# A minibinder against an Actinomycetota SCP-2 sterol transfer family protein

Target sequence: MSKYPFLSDEWFAAVEVLIQDHGDEAPAHANMVMNLTVTDTPFGAERQLHMGASDGKGRVGVGHDDAGEITITTDYDTAKQIFISGDPQAGMQAMMSGKLKIQGDMSKLMSMAQQGGAPAGGPALAEAIQGITE

Starting binder: PSIKEEIEKAKKEIKKYVKYRKVNENKDLFYMKDDEAEYFVLVAEEKDGNNVLLAMENGKILYYAETDEEVLKILKKLLKEFKKRYLKLKNQ

Folding the sequences together gives this model.
């Protein structure tokens, strides 16, 4: 299986295909989309994306989504570490270190973390996306 | 005193024993680590005015609360636990 640099154009294209295969597996109560602005990327520009789940389907894609209830700004290395680890404690550590700027209402994010929800719309989709990410 | 005032008082007391960062204007993050455990506690005020709390111990969710009553109860438990752990560290 090919791997693509996190947040590259190729990565987003591959993710779109994975959503077709795994996107219907979001937990019933996972109705939260977050927006990210990732700085200091290896692509010469910051990248904007959204991820989460809505209506039982995973939502991962280029750009900020109007449905996004929270916006997180962080650098590429921090975003990649959190994404690759899949560990909510990595996000807490980044917050404690001041590496995340968070705008909006965190209550749905905290509720989703308590229920064990994956940020990319379900465990199968999250695992598939991680499998194609370098 | 109101329950919100008690919550703020409990947060102020906890700060004496742990590391603290105000993440945003309505979000407080408390951190403690000793030889036995690592804790993160995030308290956020929602738009409806209620506090929400998420506490983690060693990467696992220990507590979650969506009402001020439950948040205060948990903060009082955490205060007792963090004070005990803090004093153990000072005496080592």
């Amino acid at each position: 299986m090919s791997k693509y640099p996190f947040l590259s154009d190729e990565w987003f294209a591959a993710v779109e295909v994975l959503i077709q295969d795994h996107g219907d597996e979001a937990p019933a109560h996972a109705n939260m989309v977050m927006n990210l602005t990732v700085t200091d990327t290896p692509f010469g520009a910051e990248r904007q994306l959204h991820m989460g789940a809505s209506d039982g389907k995973g939502r991962v894609g280029v750009g900020h989504d109007d449905a996004g209830e929270i916006t997180i700004t962080t650098d590429y290395d921090t975003a990649k570490q959190i994404f690759i680890s899949g560990d909510p404690q990595a996000g807490m550590q980044a917050m404690m270190s001041g590496k995340l700027k968070i705008q909006g209402d965190m209550s749905k994010l905290m509720s989703m973390a308590q229920q064990g929800g994956a940020p990319a719309g379900g465990p199968a989709l999250a695992e598939a996306i991680q499998g194609i990410t370098e | 005193p109101s329950i919100k005032e008690e919550i703020e008082k409990a947060k102020k007391e906890i700060k004496k024993y742990v590391k603290y960062r105000k993440v945003n204007e309505n979000k407080d993050l408390f951190y403690m680590k000793d030889d036995e455990a690592e804790y993160f506690v995030l308290v956020a005020e929602e738009k409806d005015g209620n506090n929400v709390l998420l506490a983690m111990e060693n990467g696992k969710i220990l507590y979650y609360a969506e009402t001020d009553e439950e948040v205060l109860k948990i903060l009082k438990k955490l205060l007792k636990e963090f004070k005990k752990r803090y004093l153990k560290l000072k005496n080592q």

All structures and effects on binding described here were computed, not measured.

## The binder's central strand and the target's methionines

The first candidate changed binder arginine 21 to tyrosine, phenylalanine 40 to leucine and leucine 42 to phenylalanine, and scored far below the starting design. Arg21, on strand 1, had hydrogen-bonded to the backbone of target Met96. On strand 3, Phe40 had rested against target Gln89, Met92 and Gln93, and Leu42 against Met92, Met106 and Met110. The new complex could not be modelled reliably, and no single substitution could be blamed.

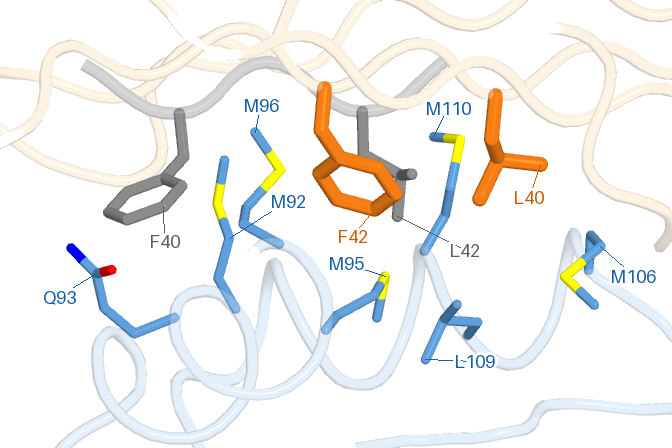
Leucine 42 to phenylalanine and phenylalanine 40 to leucine, with old side chains in gray, new ones in orange, and target residues including Met92, Met96 and Met110 in blue. Each close-up shows one of several predicted models, with close polar atoms joined by dashes; the text follows the consensus of the predictions, so the two can differ.

Changing alanine 44 to threonine, also on strand 3, weakened predicted binding. Alanine had only grazed target Met110. Threonine adds a branched, partly polar side chain, but the binder's placement was too uncertain to show why it fared worse. The starting design remained the current lead.

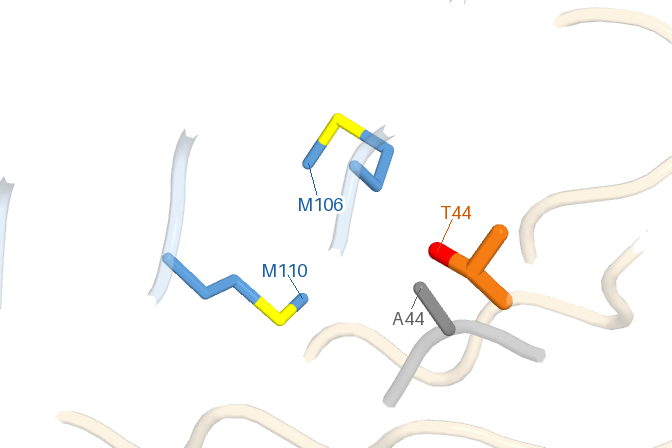
Alanine 44 to threonine, beside target Met106 and Met110.

With phenylalanine 40 to tyrosine, the modelled interaction got stronger. Both rings lay against target Gln89, Met92 and Gln93. Tyrosine plausibly suited this mixed patch by covering the methionine while offering a hydroxyl near the glutamines, although no new hydrogen bond appeared. This candidate became the current lead.

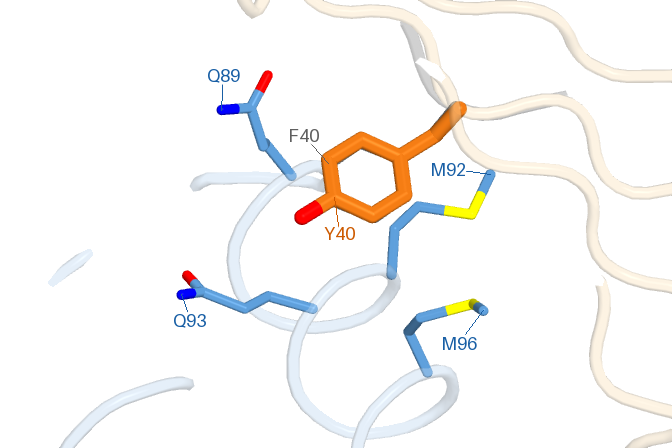
Phenylalanine 40 to tyrosine, with target Gln89, Met92, Gln93 and Met96.

A candidate combining tyrosine 40 to phenylalanine, glutamate 66 to lysine and leucine 87 to lysine scored below the current lead. Phe40 kept the ring's partners and added target Met96, while binder Leu54 reached target Met110. Positions 66, in a loop, and 87, in helix 2, had no lasting contact with the target before or after. The result fitted a preference for Tyr40, though the lysines may have contributed.

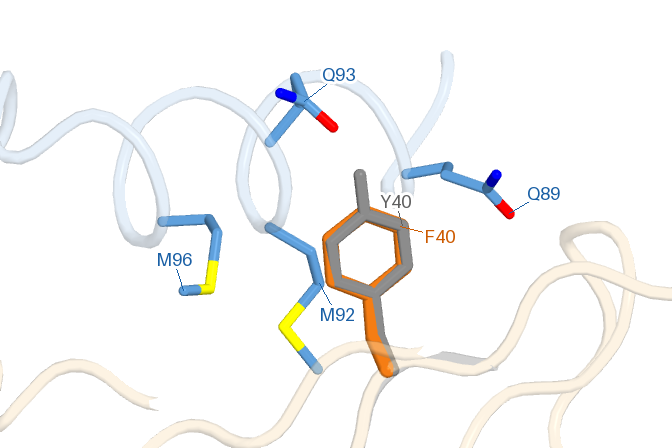
Tyrosine 40 to phenylalanine, with target Gln89, Met92, Gln93 and Met96.

## The rim and the target's Gln89 to Met96 helix

Predicted binding was weaker after changing glutamate 46 to isoleucine. On strand 3, Glu46 had touched target Ser107 and sat near the similarly charged Asp105. Isoleucine kept the serine contact and removed the possible repulsion, so the contacts did not explain the loss.

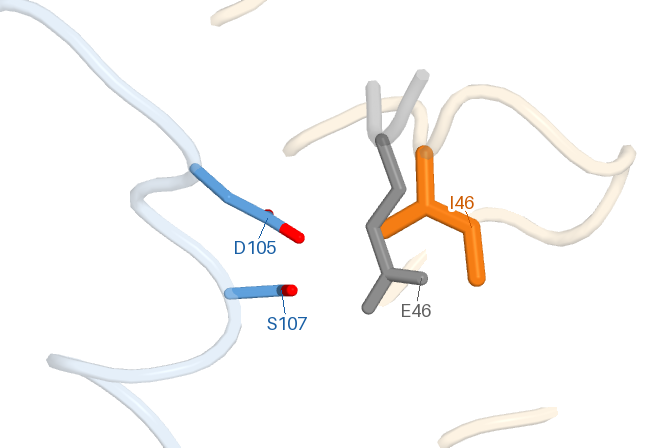
Glutamate 46 to isoleucine, near target Asp105 and Ser107.

The loop substitution asparagine 58 to histidine also scored below the current lead. Either side chain only brushed target Gln89. Elsewhere, binder Glu46 gained a hydrogen bond to the backbone of target Met106, but binder Met56 lost contact with Gln89, suggesting that the larger ring disturbed nearby packing.

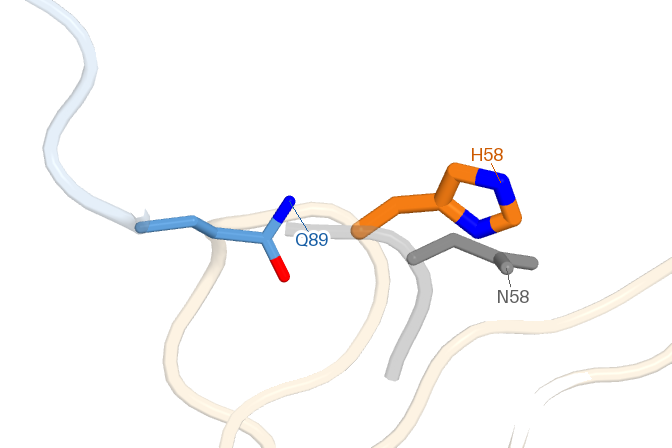
Asparagine 58 to histidine, beside target Gln89.

Changing tyrosine 40 to histidine made the modelled interaction much weaker. Tyrosine had covered target Gln89, Met92 and Gln93, and no dependable arrangement emerged with histidine. Its smaller, more polar ring may have been a poorer partner for the methionine than either tyrosine or phenylalanine.

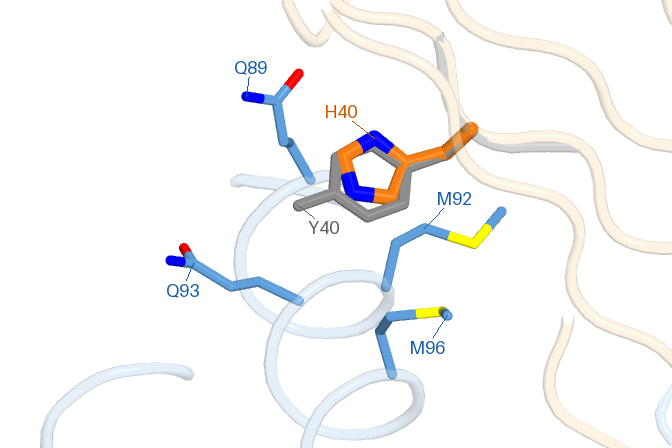
Tyrosine 40 to histidine, overlaid on the earlier design's pose, with target Gln89, Met92, Gln93 and Met96.

The candidate carrying lysine 19 to leucine, on strand 1, was expected to be a much weaker binder. Lys19 had made only glancing contact with target Met96, too little to explain the drop, and the variant could not be placed with confidence.

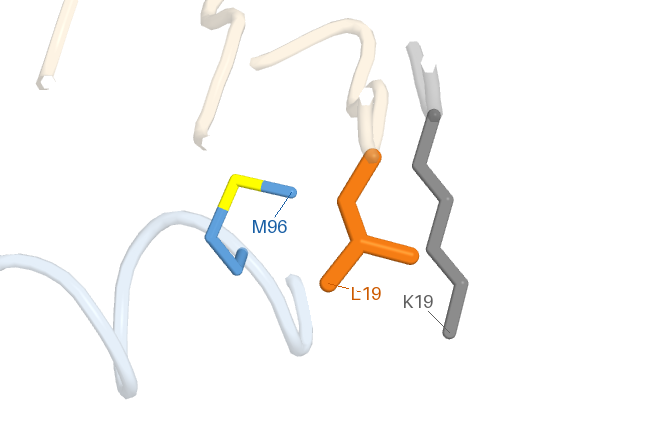
Lysine 19 to leucine, near target Met96.

## The sheet face over target Met92 and Met110

Together, alanine 44 to threonine, glutamate 46 to aspartate and tyrosine 64 to phenylalanine strengthened predicted binding. Thr44 settled against target Met110, which alanine had scarcely reached, while the shorter Asp46 only skimmed target Asp105 and Ser107. On strand 5, Phe64 kept tyrosine's contacts with target Met110, Ser111 and Gln114, so these did not need the hydroxyl. Binder Asn24 and Lys27 also gained contact with target Ile102, and binder Val52 with target Ser107.

Since Thr44 alone had lowered the starting design's score, it either depended on its surroundings or was outweighed here by the other substitutions. All three joined Tyr40 in the current lead.

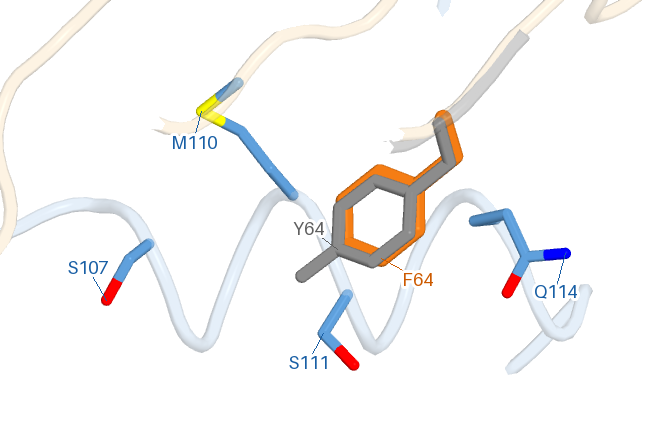
Tyrosine 64 to phenylalanine, with target Ser107, Met110, Ser111 and Gln114.

The next candidate, with threonine 44 to tryptophan, methionine 56 to tyrosine and isoleucine 61 to tyrosine, scored far below the current lead. Thr44 had met target Met110, Met56 on strand 4 had spanned target Pro88, Gln89 and Met92, and Ile61 on strand 5 had touched target Gln114. The bulky rings may have crowded this face, but there was no trustworthy model to confirm it.

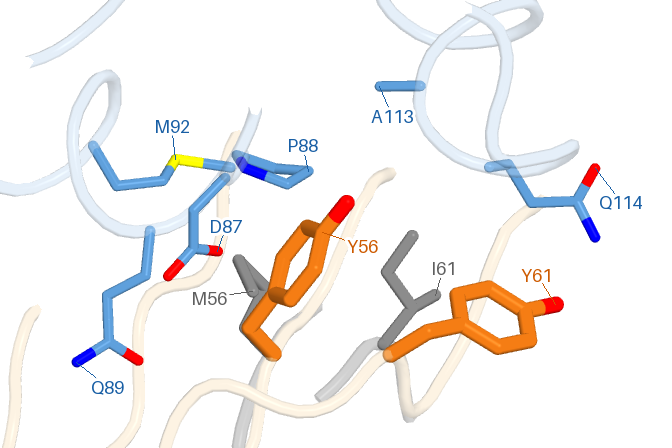
Methionine 56 to tyrosine and isoleucine 61 to tyrosine, overlaid on the earlier design's pose, with target residues including Pro88, Met92 and Gln114.

The modelled interaction got weaker with methionine 56 to glutamate, phenylalanine 64 to tyrosine and glutamate 66 to valine. Glu56 kept target Met92 but lost Pro88 and Gln89, perhaps because a carboxylate suited that partly nonpolar patch poorly. Tyr64 kept the same partners, and Val66 lost a faint contact with target Ser111. Binder Arg21 shifted its hydrogen bond from the backbone of target Met96 to that of Met95, and binder Lys27 lost both its contact with target Ile102 and its hydrogen bond to the Gly104 backbone.

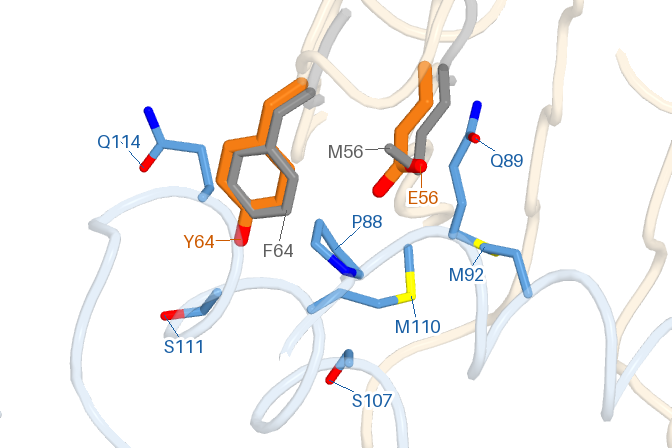
Phenylalanine 64 to tyrosine and methionine 56 to glutamate, with target residues including Pro88, Met92, Met110 and Gln114.

Predicted binding was far weaker with leucine 42 to lysine, lysine 47 to leucine and leucine 54 to phenylalanine. Leu42 had nestled among target Met92, Met95, Met106 and Met110, Leu54 on strand 4 had touched Met92, and the backbone of loop residue Lys47 had hydrogen-bonded to target Asp105. Burying a charge among methionines was a likely cost, though it was not tested alone and the resulting structure was uncertain.

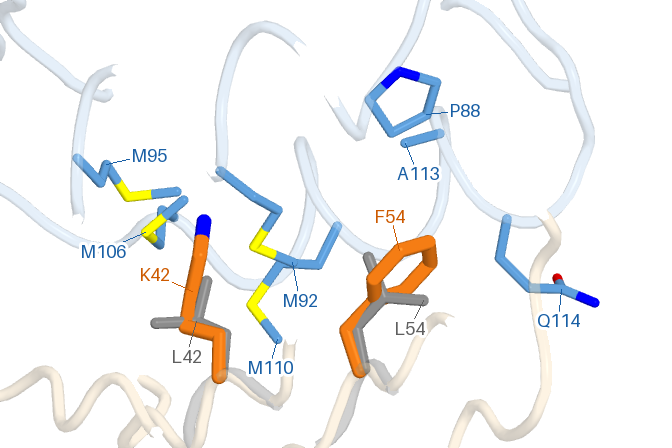
Leucine 42 to lysine and leucine 54 to phenylalanine, overlaid on the earlier design's pose, with target residues including Met92, Met95, Met106 and Met110.

Combining arginine 21 to proline, leucine 54 to isoleucine and methionine 56 to tyrosine gave a candidate that scored far below the current lead. Pro21 still touched target Met96 but could not donate a hydrogen bond, and proline generally fits strands poorly. Ile54 met target Met110 instead of Met92, while Tyr56 kept only Met92. The links from binder Lys27 and Lys47 to target Ile102, Gly104 and Asp105 also disappeared. Any of these losses could have mattered.

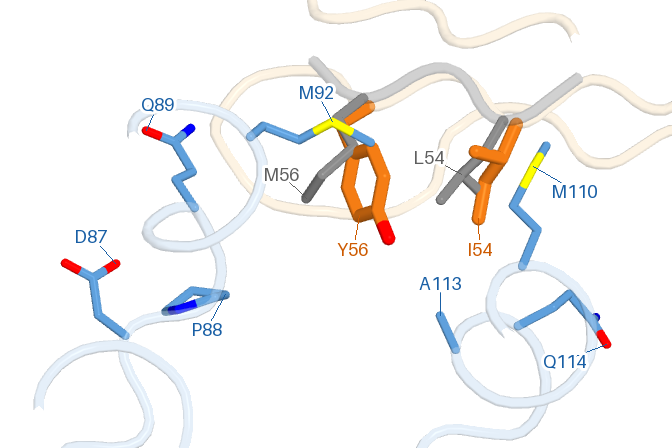
Methionine 56 to tyrosine and leucine 54 to isoleucine, with target residues including Pro88, Gln89, Met92 and Met110.

A much weaker binder was also expected from arginine 21 to tyrosine, leucine 42 to tryptophan and aspartate 46 to asparagine. Trp42 kept leucine's methionine partners and added target Leu109, binder Tyr40 gained a hydrogen bond to target Gln93, and Asn46 stayed peripheral. However, Tyr21 lacked arginine's hydrogen bond to target Met96, binder Asn24 and Lys27 left target Ile102, and Lys27 lost its bond to Gly104. The new contacts apparently did not compensate.

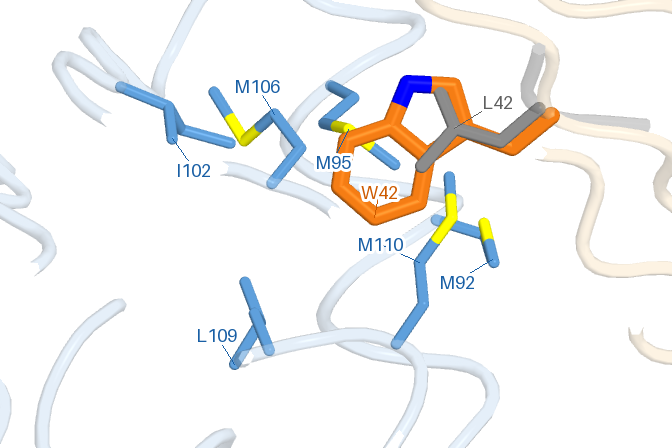
Leucine 42 to tryptophan, among target Met92, Met95, Ile102, Met106, Leu109 and Met110.

## Around target Ile102 and Gln89

Changing asparagine 24 to glycine, on strand 1, produced a candidate that scored above the current lead. Asn24 had lain against target Ile102 and hydrogen-bonded to its backbone, whereas glycine made no persistent contact. The contacts therefore did not explain the gain, though glycine may have eased backbone strain. This substitution was carried forward.

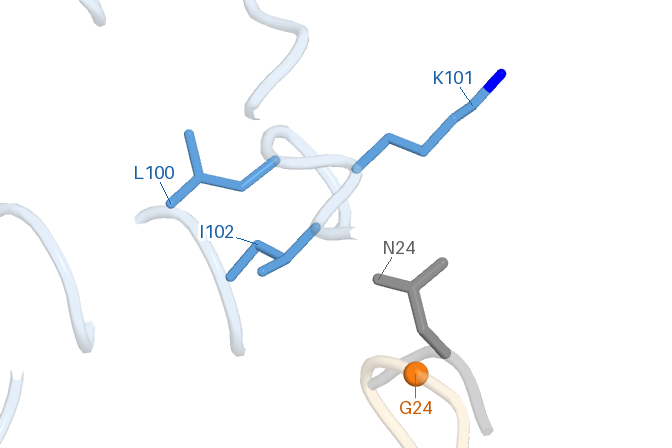
Asparagine 24 to glycine, beside target Leu100, Lys101 and Ile102.

With tyrosine 40 to valine, predicted binding was much weaker. Tyrosine had spanned target Gln89, Met92, Gln93 and Met96, but valine reached only Met92. Binder Glu38 also lost its hydrogen bond to target Gln89, and binder Leu42 and Leu54 lost target Met106 and Met92, respectively. The large ring seemed to support neighbouring contacts as well as its own.

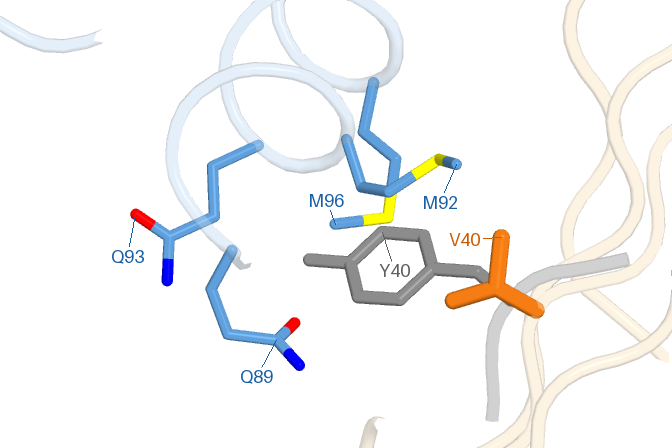
Tyrosine 40 to valine, with target Gln89, Met92, Gln93 and Met96.

## The whole interface

The best design was the candidate that introduced Gly24, and it scored far above the start, with a confidently predicted interface. It carried asparagine 24 to glycine, phenylalanine 40 to tyrosine, alanine 44 to threonine, glutamate 46 to aspartate and tyrosine 64 to phenylalanine.

Final binder: PSIKEEIEKAKKEIKKYVKYRKVGENKDLFYMKDDEAEYYVLVTEDKDGNNVLLAMENGKILYFAETDEEVLKILKKLLKEFKKRYLKLKNQ

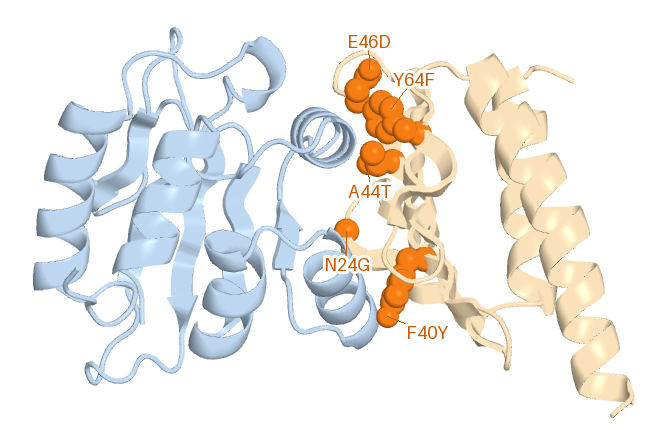
The final complex, with the target in pale blue, the binder in pale orange and side chains that differ from the start as orange spheres.

The predictions favored a largely nonpolar sheet laid over the target's methionines. At its centre, binder Leu42 met target Met92, Met95, Met106 and Met110, with Leu54 and the flexible Met56 also covering Met92. Position 40 called for a large aromatic ring, preferably tyrosine. Binder Thr44, Val52, Ile61 and Phe64 lined the target helix from Ser107 to Gln114, while binder Val23, Leu29 and Tyr31, which were never varied, covered target Met95 and Met96.

Around this core, the favored design kept hydrogen bonds from binder Arg21 and Lys27 to the target backbone, from Glu38 and the Gly59 backbone to target Gln89, and from the Lys47 backbone to target Asp105. Lys19, Gly24, Asn58 and an acidic residue at 46 were preferred for less clear reasons. The predictions argued against histidine or valine at 40. On the less direct evidence of combined substitutions, they also argued against replacing Arg21, putting charge at 42 or 56, and crowding the central face with more aromatic rings.